Redesigning a Minibinder for a DUF1540 Protein

The starting design was a helical minibinder of 66 residues, set against a DUF1540 domain-containing protein from Eubacteriales. All structures and outcomes described here were computed, and none was tested in the laboratory.

Target sequence: MPFLSCSAVKCIYNEDNYCRKGDILVEGNQAQEACETCCSSFREDEGGMTAKNSAGEPSGKIQVDCTACNCRYNENEKCQAGQIAIAGSSACQCRQTECSTFSKE

Starting binder sequence: PSFEEKVRIMADYIQRMMEENGGEIYPPEVRRRFRGVLSEEEYQEAETRAFVIVADREYEAARANQ

Modelled complex:
């Protein structure tokens, strides 16, 4: 299970670069570059700021399912990297995020 | 130190933290360690790059063991 750092601060699951969801899906089936991947689990907090829920304990290590089969860290649609970074500090939707750790085989 | 040097130092620090703590990273501790060294804006970019560097190092180390 990779350790996740996520800069998508507008995501409802983001807390100090942790992901409170506990598992994510990175999409990028035909990706050749990091910018062609995204965290499809992203959900924008559009003004219900007091509604940040306790969707689970914050954890650095999470399950990362990944369709980016061209990534050297992908094995059987799961991320085998020890740690990954999801970028998207200005993202308002999942397609504006990316897995910065993506590396083509 | 240049920004690139700060990124390298952060990558080294994170890697050591993982080695000493069974693969665990403590983001508040990393942020505290680099407070005053990097602006808040610089910190996000540096952390992202440091994570990528550490992942690459571990991948190459695993290949070297083959």
């Amino acid at each position: 299970m990779p350790f996740l750092s996520c800069s998508a601060v507008k995501c409802i699951y983001n807390e100090d670069n942790y992901c409170r969801k506990g598992d994510i899906l990175v999409e990028g089936n035909q990706a050749q570059e990091a910018c062609e991947t995204c965290c499809s689990s992203f959900r924008e907090d559009e003004g219900g700021m007091t509604a940040k829920n306790s969707a689970g304990e914050p954890s650095g290590k999470i399950q990362v399912d990944c369709t980016a089969c061209n990534c050297r860290y992908n094995e059987n649609e799961k991320c085998q990297a020890g740690q990954i970074a999801i970028a998207g500090s200005s993202a308002c939707q999942c397609r504006q995020t990316e897995c910065s750790t993506f590396s083509k085989e | 130190p240049s920004f690139e040097e700060k990124v390298r130092i952060m990558a080294d620090y994170i890697q050591r933290m993982m080695e000493e703590n069974g693969g665990e990273i403590y983001p508040p501790e990393v942020r505290r360690r680099f407070r005053g060294v990097l602006s808040e804006e610089e910190y996000q970019e540096a952390e992202t790059r440091a994570f990528v560097i550490v992942a690459d190092r571990e991948y190459e180390a695993a290949r070297a063991n083959q």

The binder's third helix supplied most of the interface. Its F51 lay against target F3, S5 and Q83, while V54 and the first helix's M18 also met that glutamine. At one end, binder Q44 and E47 hydrogen-bonded to target N17. At the other, binder D56 and E60 formed salt bridges with target R72, and Y59 rested on target R72 and Y73. Binder I25, in a loop, and P27, in the second helix, covered target F3. Each mutant was compared with the template, meaning the best design up to that point, and all substitutions were in the binder.

Mutant 1. G23L + F51W greatly decreased predicted affinity, and no reliable pose emerged. Loop residue G23 had only grazed target K61, whereas F51 had been central, with a backbone hydrogen bond to target Q83. Tryptophan may have been too bulky, or leucine may have strained the loop; the effects could not be separated.

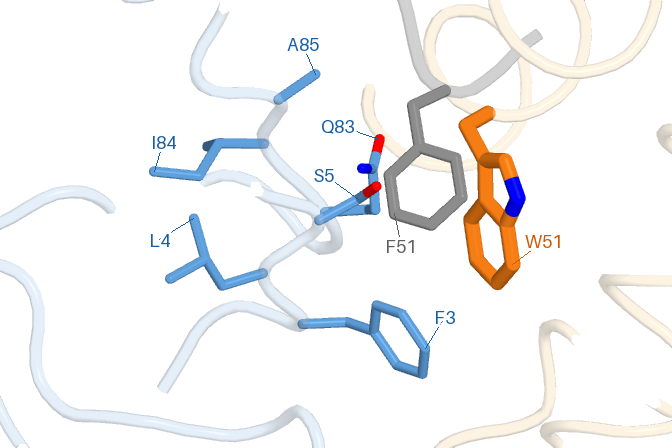
F51W beside target F3, S5 and Q83, with the old side chain gray, the new one orange and target residues blue. The close-ups each come from a single predicted structure, whose polar contacts are dashed; the discussion ignores those that don't recur across predictions.

Mutant 2. With E24D + F51L, predicted binding was far weaker and the pose uncertain. The substitutions shortened a loop residue that brushed target K61 and removed the aromatic ring from target F3. Neither could be blamed individually.

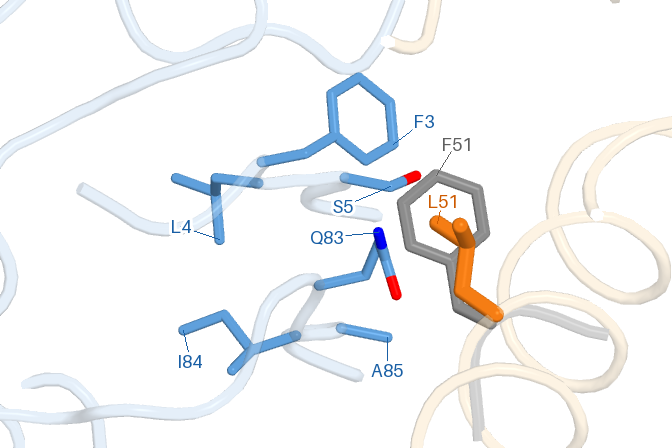
F51L with target F3, S5, Q83 and A85.

Mutant 3. M18H + A55S + D56W sharply lowered predicted affinity, leaving no dependable complex. Binder M18 had touched target Q83, and the backbones of A55 and D56 had hydrogen-bonded to target Y73. Tryptophan could not preserve the salt bridge from D56 to target R72, one plausible cost among several.

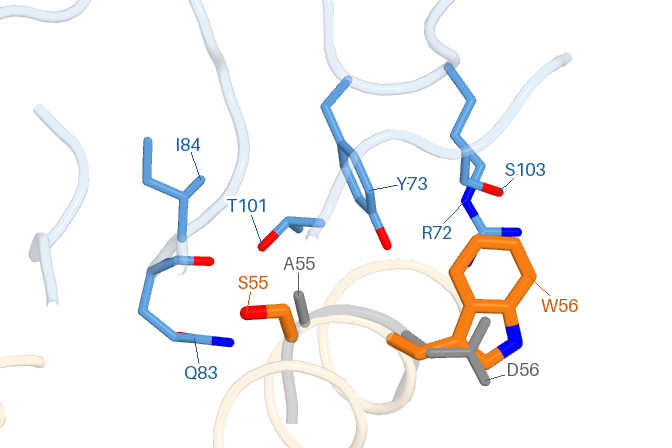
A55S + D56W laid onto the template's pose, near target R72, Y73 and Q83.

Mutant 4. F51M left predicted affinity essentially unchanged, and the template was retained. Methionine kept the backbone hydrogen bond and packing at target Q83 but exchanged contact with target F3 and S5 for A85. Binder I25 also reached target Q83, and R31 bonded to target N17. An aromatic ring was apparently dispensable here.

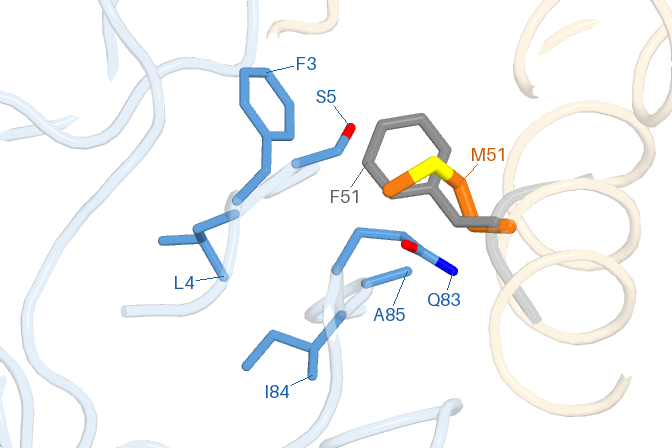
F51M among target F3, S5, Q83 and A85.

Mutant 5. Predicted binding became much weaker with F51L + E58W, which could not be placed with confidence. Binder E58, in the third helix, had lain at the edge of target G82 and Q83. A large indole might have crowded that edge, although the simultaneous change at 51 left the cause open.

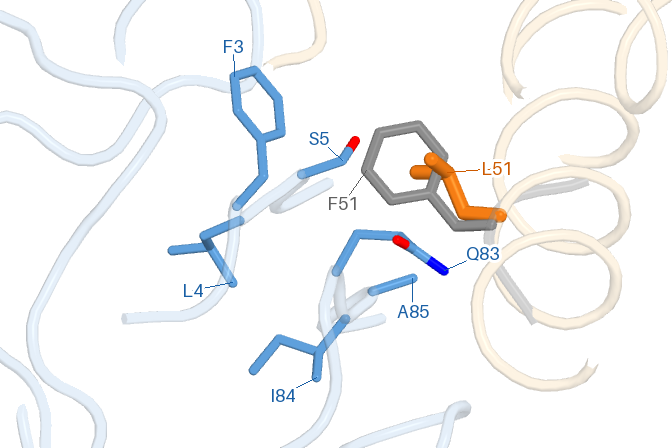
F51L laid onto the template's pose, near target F3, S5 and Q83.

Mutant 6. G23D alone caused a large decrease in predicted affinity, with no credible pose. The glycine's slight contact with target K61 did not explain this, especially as aspartate would complement lysine's charge. The loop may have needed a conformation that a very small residue adopts more easily.

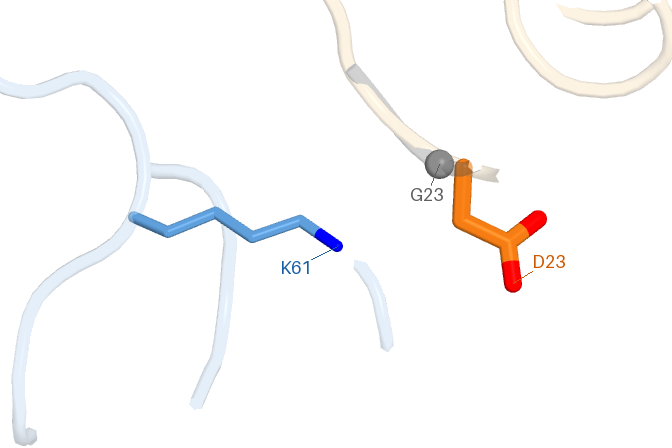
G23D laid onto the template's pose, beside target K61.

Mutant 7. E47R + F51N made predicted binding far weaker and left the arrangement unresolved. Binder E47 had hydrogen-bonded to target S5 and N17. Reversing its charge while making the neighbouring packing residue small and polar may have disrupted the centre of the interface.

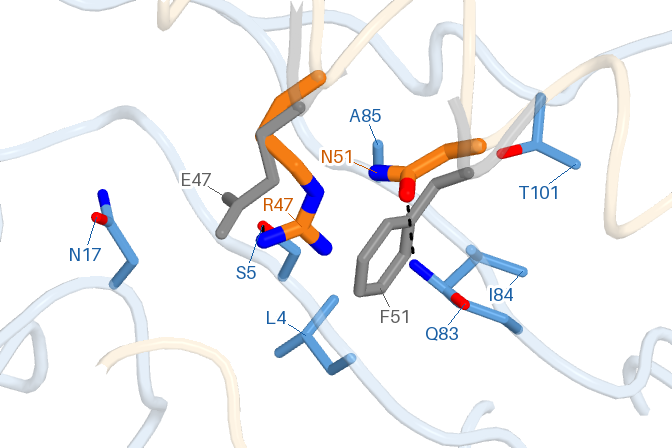
E47R + F51N with target S5, N17, Q83 and A85.

Mutant 8. G23A + E47H made little difference to predicted affinity and was not carried forward. Alanine skimmed target F3 and K61, while histidine kept the hydrogen bond to target S5 but not to N17. Binder R31 bonded to that asparagine, Q44 bonded to target S7 and F51 reached target I84, although P27 left target F3. Thus neither glycine at 23 nor a negative charge at 47 appeared essential.

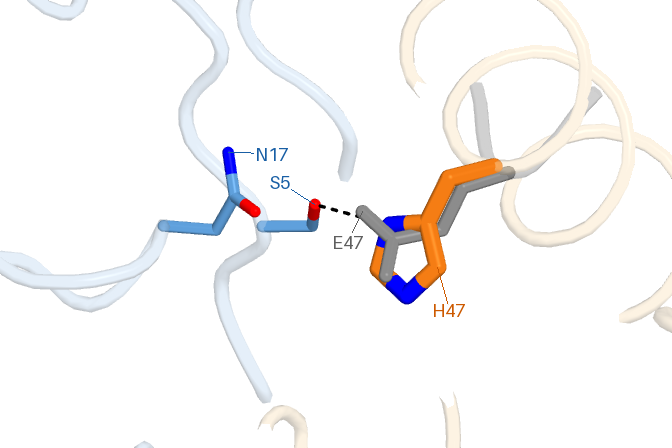
E47H beside target S5 and N17.

Mutant 9. F51L + V54L increased predicted affinity and became the template. Both leucines packed against target Q83, although position 51 lost its backbone hydrogen bond and its contacts with target F3 and S5. Binder V52 gained contact with target T101, A55 settled against target Y73, and E58 hydrogen-bonded to target Q83. Since F51L had also appeared in mutants 2 and 5, its effect evidently depended on its companions. The longer residue at 54 may have compensated for the smaller one at 51.

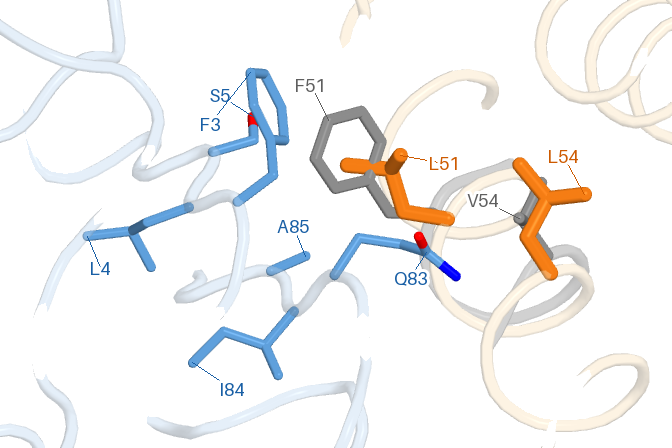
F51L + V54L around target F3, S5, Q83 and A85.

Mutant 10. Predicted affinity fell steeply with L54N, and the pose became unreliable. Asparagine resembles leucine in size but is polar. The result suggested that position 54 served target Q83 through nonpolar packing, which a potential hydrogen-bonding partner could not replace.

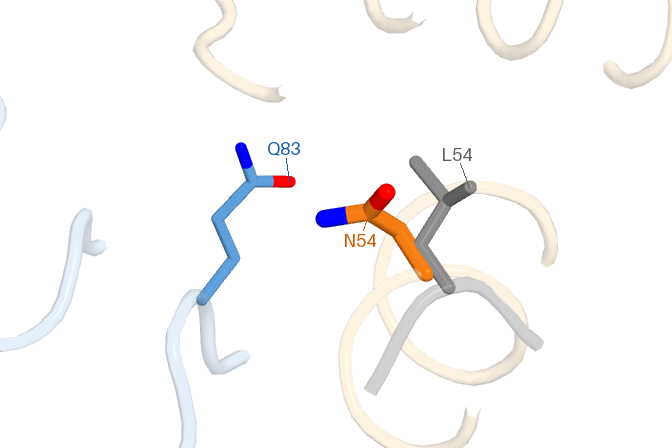
L54N next to target Q83.

Mutant 11. E58A greatly weakened predicted binding, giving no convincing pose. Alanine could not make the glutamate's hydrogen bond to target Q83, so a polar side chain was probably useful here.

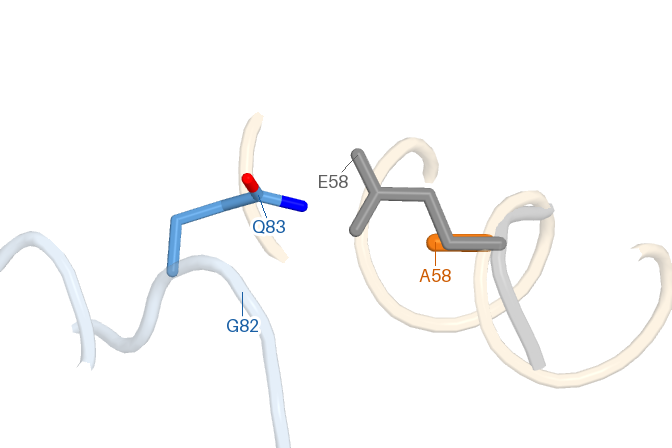
E58A laid onto the template's pose, near target G82 and Q83.

Mutant 12. For Q44R + L54V + E58M, predicted affinity was far lower and the placement doubtful. Binder Q44 had rested on target S7, while L54 and E58 had both engaged target Q83. Shortening one and removing the other's polar group probably loosened that grip, but arginine might also have contributed.

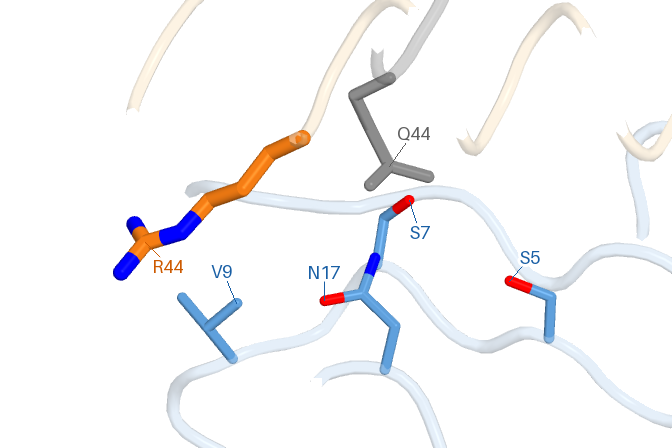
Q44R with target S5, S7, V9 and N17.

Mutant 13. P27I strengthened predicted binding and was adopted as the template. Proline had touched target F3 and Y18. Isoleucine kept both, added target S5 and N17, and made a backbone hydrogen bond to Y18. Binder P28 also met target Y18, and L51 reached target A85. The gain plausibly came from broader hydrophobic coverage and from the backbone NH that proline lacks.

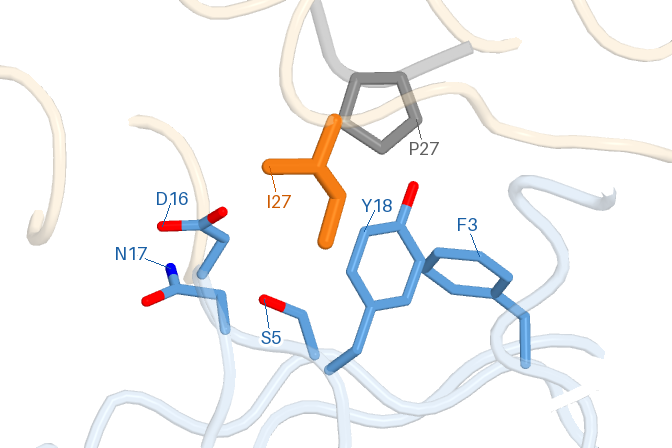
P27I among target F3, S5, N17 and Y18.

Mutant 14. I25M + E47L decreased predicted affinity, so the template stood. Methionine still lay on target F3, while leucine replaced hydrogen bonds to target S5 and N17 with packing on S5. Binder R31 bonded to target N17, and L51 touched target S5. These contacts did not clearly account for the decline.

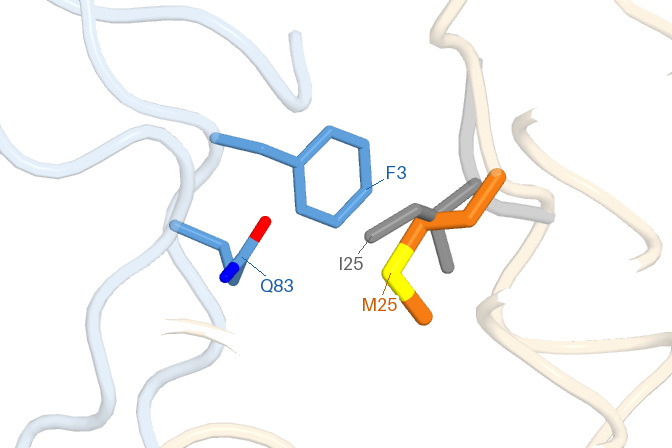
I25M near target F3 and Q83.

Mutant 15. G23D + E24S + L54N gave much weaker predicted binding and no trustworthy pose. Binder E24 had hydrogen-bonded to target S59 in this template. Because G23D and L54N had each been damaging alone, little could be learned about the serine.

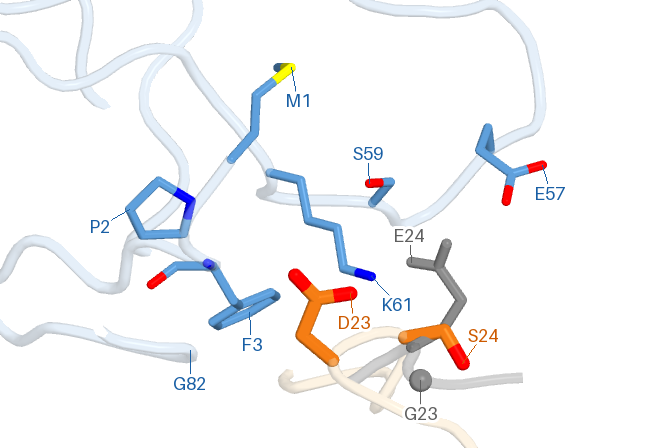
G23D + E24S laid onto the template's pose, near target F3, S59 and K61.

Mutant 16. Predicted affinity increased with Y43F + L51M + E58T, which became the template. Methionine extended the leucine's packing on target Q83 and A85 to include F3 and S5. Threonine hydrogen-bonded to target Q83, which E58 had only brushed in the preceding template. Position 43, previously without steady contact, just reached target N17. Binder R31 bonded to target N17, and A55 traded packing on target Y73 for a backbone hydrogen bond to Q83. A closer fit around that glutamine was a plausible explanation, though no substitution was isolated.

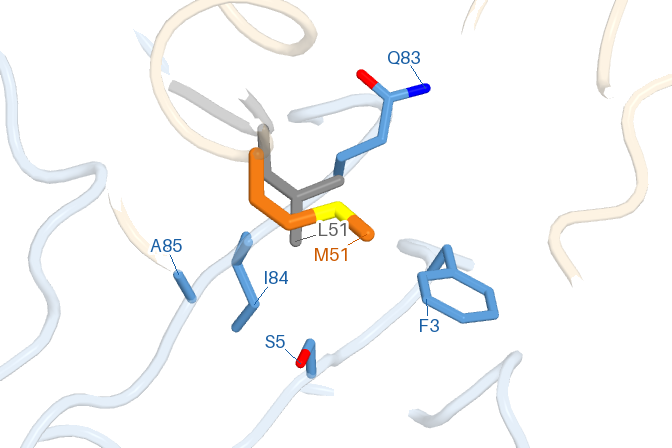
L51M with target F3, S5, Q83 and A85.

Mutant 17. E47L strengthened predicted binding and was kept. Leucine gave up a hydrogen bond to target S5 and packed against both S5 and N17. Binder Q44 and T48 gained hydrogen bonds to target S7, while T48 left target A85. The helix may have seated better with a nonpolar residue here. The contrast with mutant 14 could reflect either the absence of I25M or the changed template.

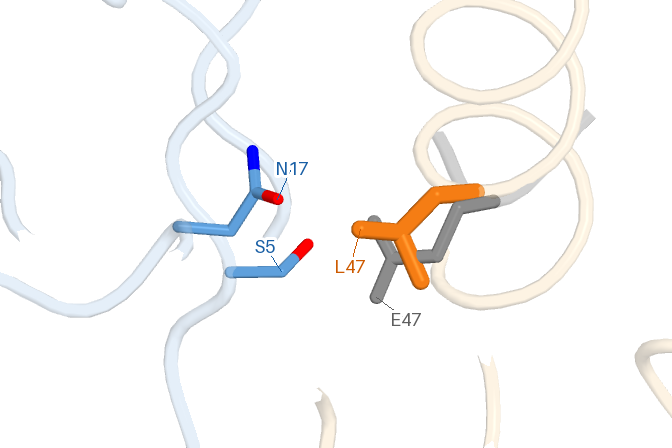
E47L beside target S5 and N17.

The best design overall was mutant 17, which differed from the start by P27I + Y43F + E47L + F51M + V54L + E58T. Its predicted binding was far stronger than that of the starting design, and its interface was modelled with confidence.

Final binder sequence: PSFEEKVRIMADYIQRMMEENGGEIYIPEVRRRFRGVLSEEEFQEALTRAMVILADRTYEAARANQ

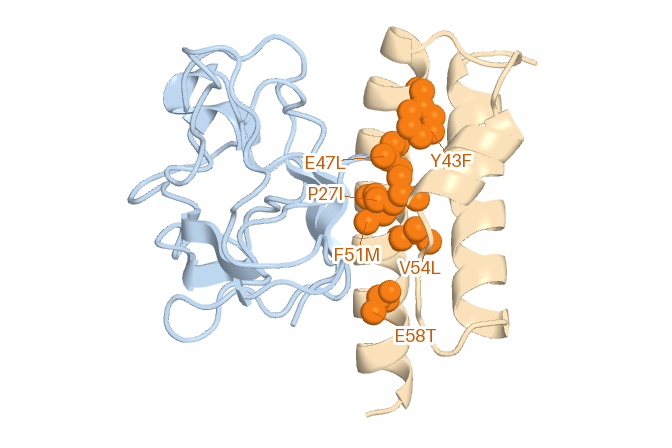
The final complex, with the target pale blue, the binder pale orange and side chains that differ from the start as orange spheres.

For this target, the predictions favored nonpolar packing bordered by hydrogen bonds. The patch formed by target F3, S5, N17 and Y18 suited isoleucine at binder positions 25 and 27 and, in the final setting, leucine at 47. Target Q83 was best served by flexible methionine at 51, leucine at 54 and a hydrogen-bonding residue such as threonine at 58. Around this centre, binder R31, Q44 and T48 supplied polar partners for target N17 and S7, while D56 and Y59 held the end at target R72 and Y73.

The predictions most clearly disfavored aspartate at binder position 23, asparagine at 54 and alanine at 58. Tryptophan at 51, 56 or 58 also appeared only in mutants with much weaker predicted binding, but always alongside other substitutions, so that warning was less certain.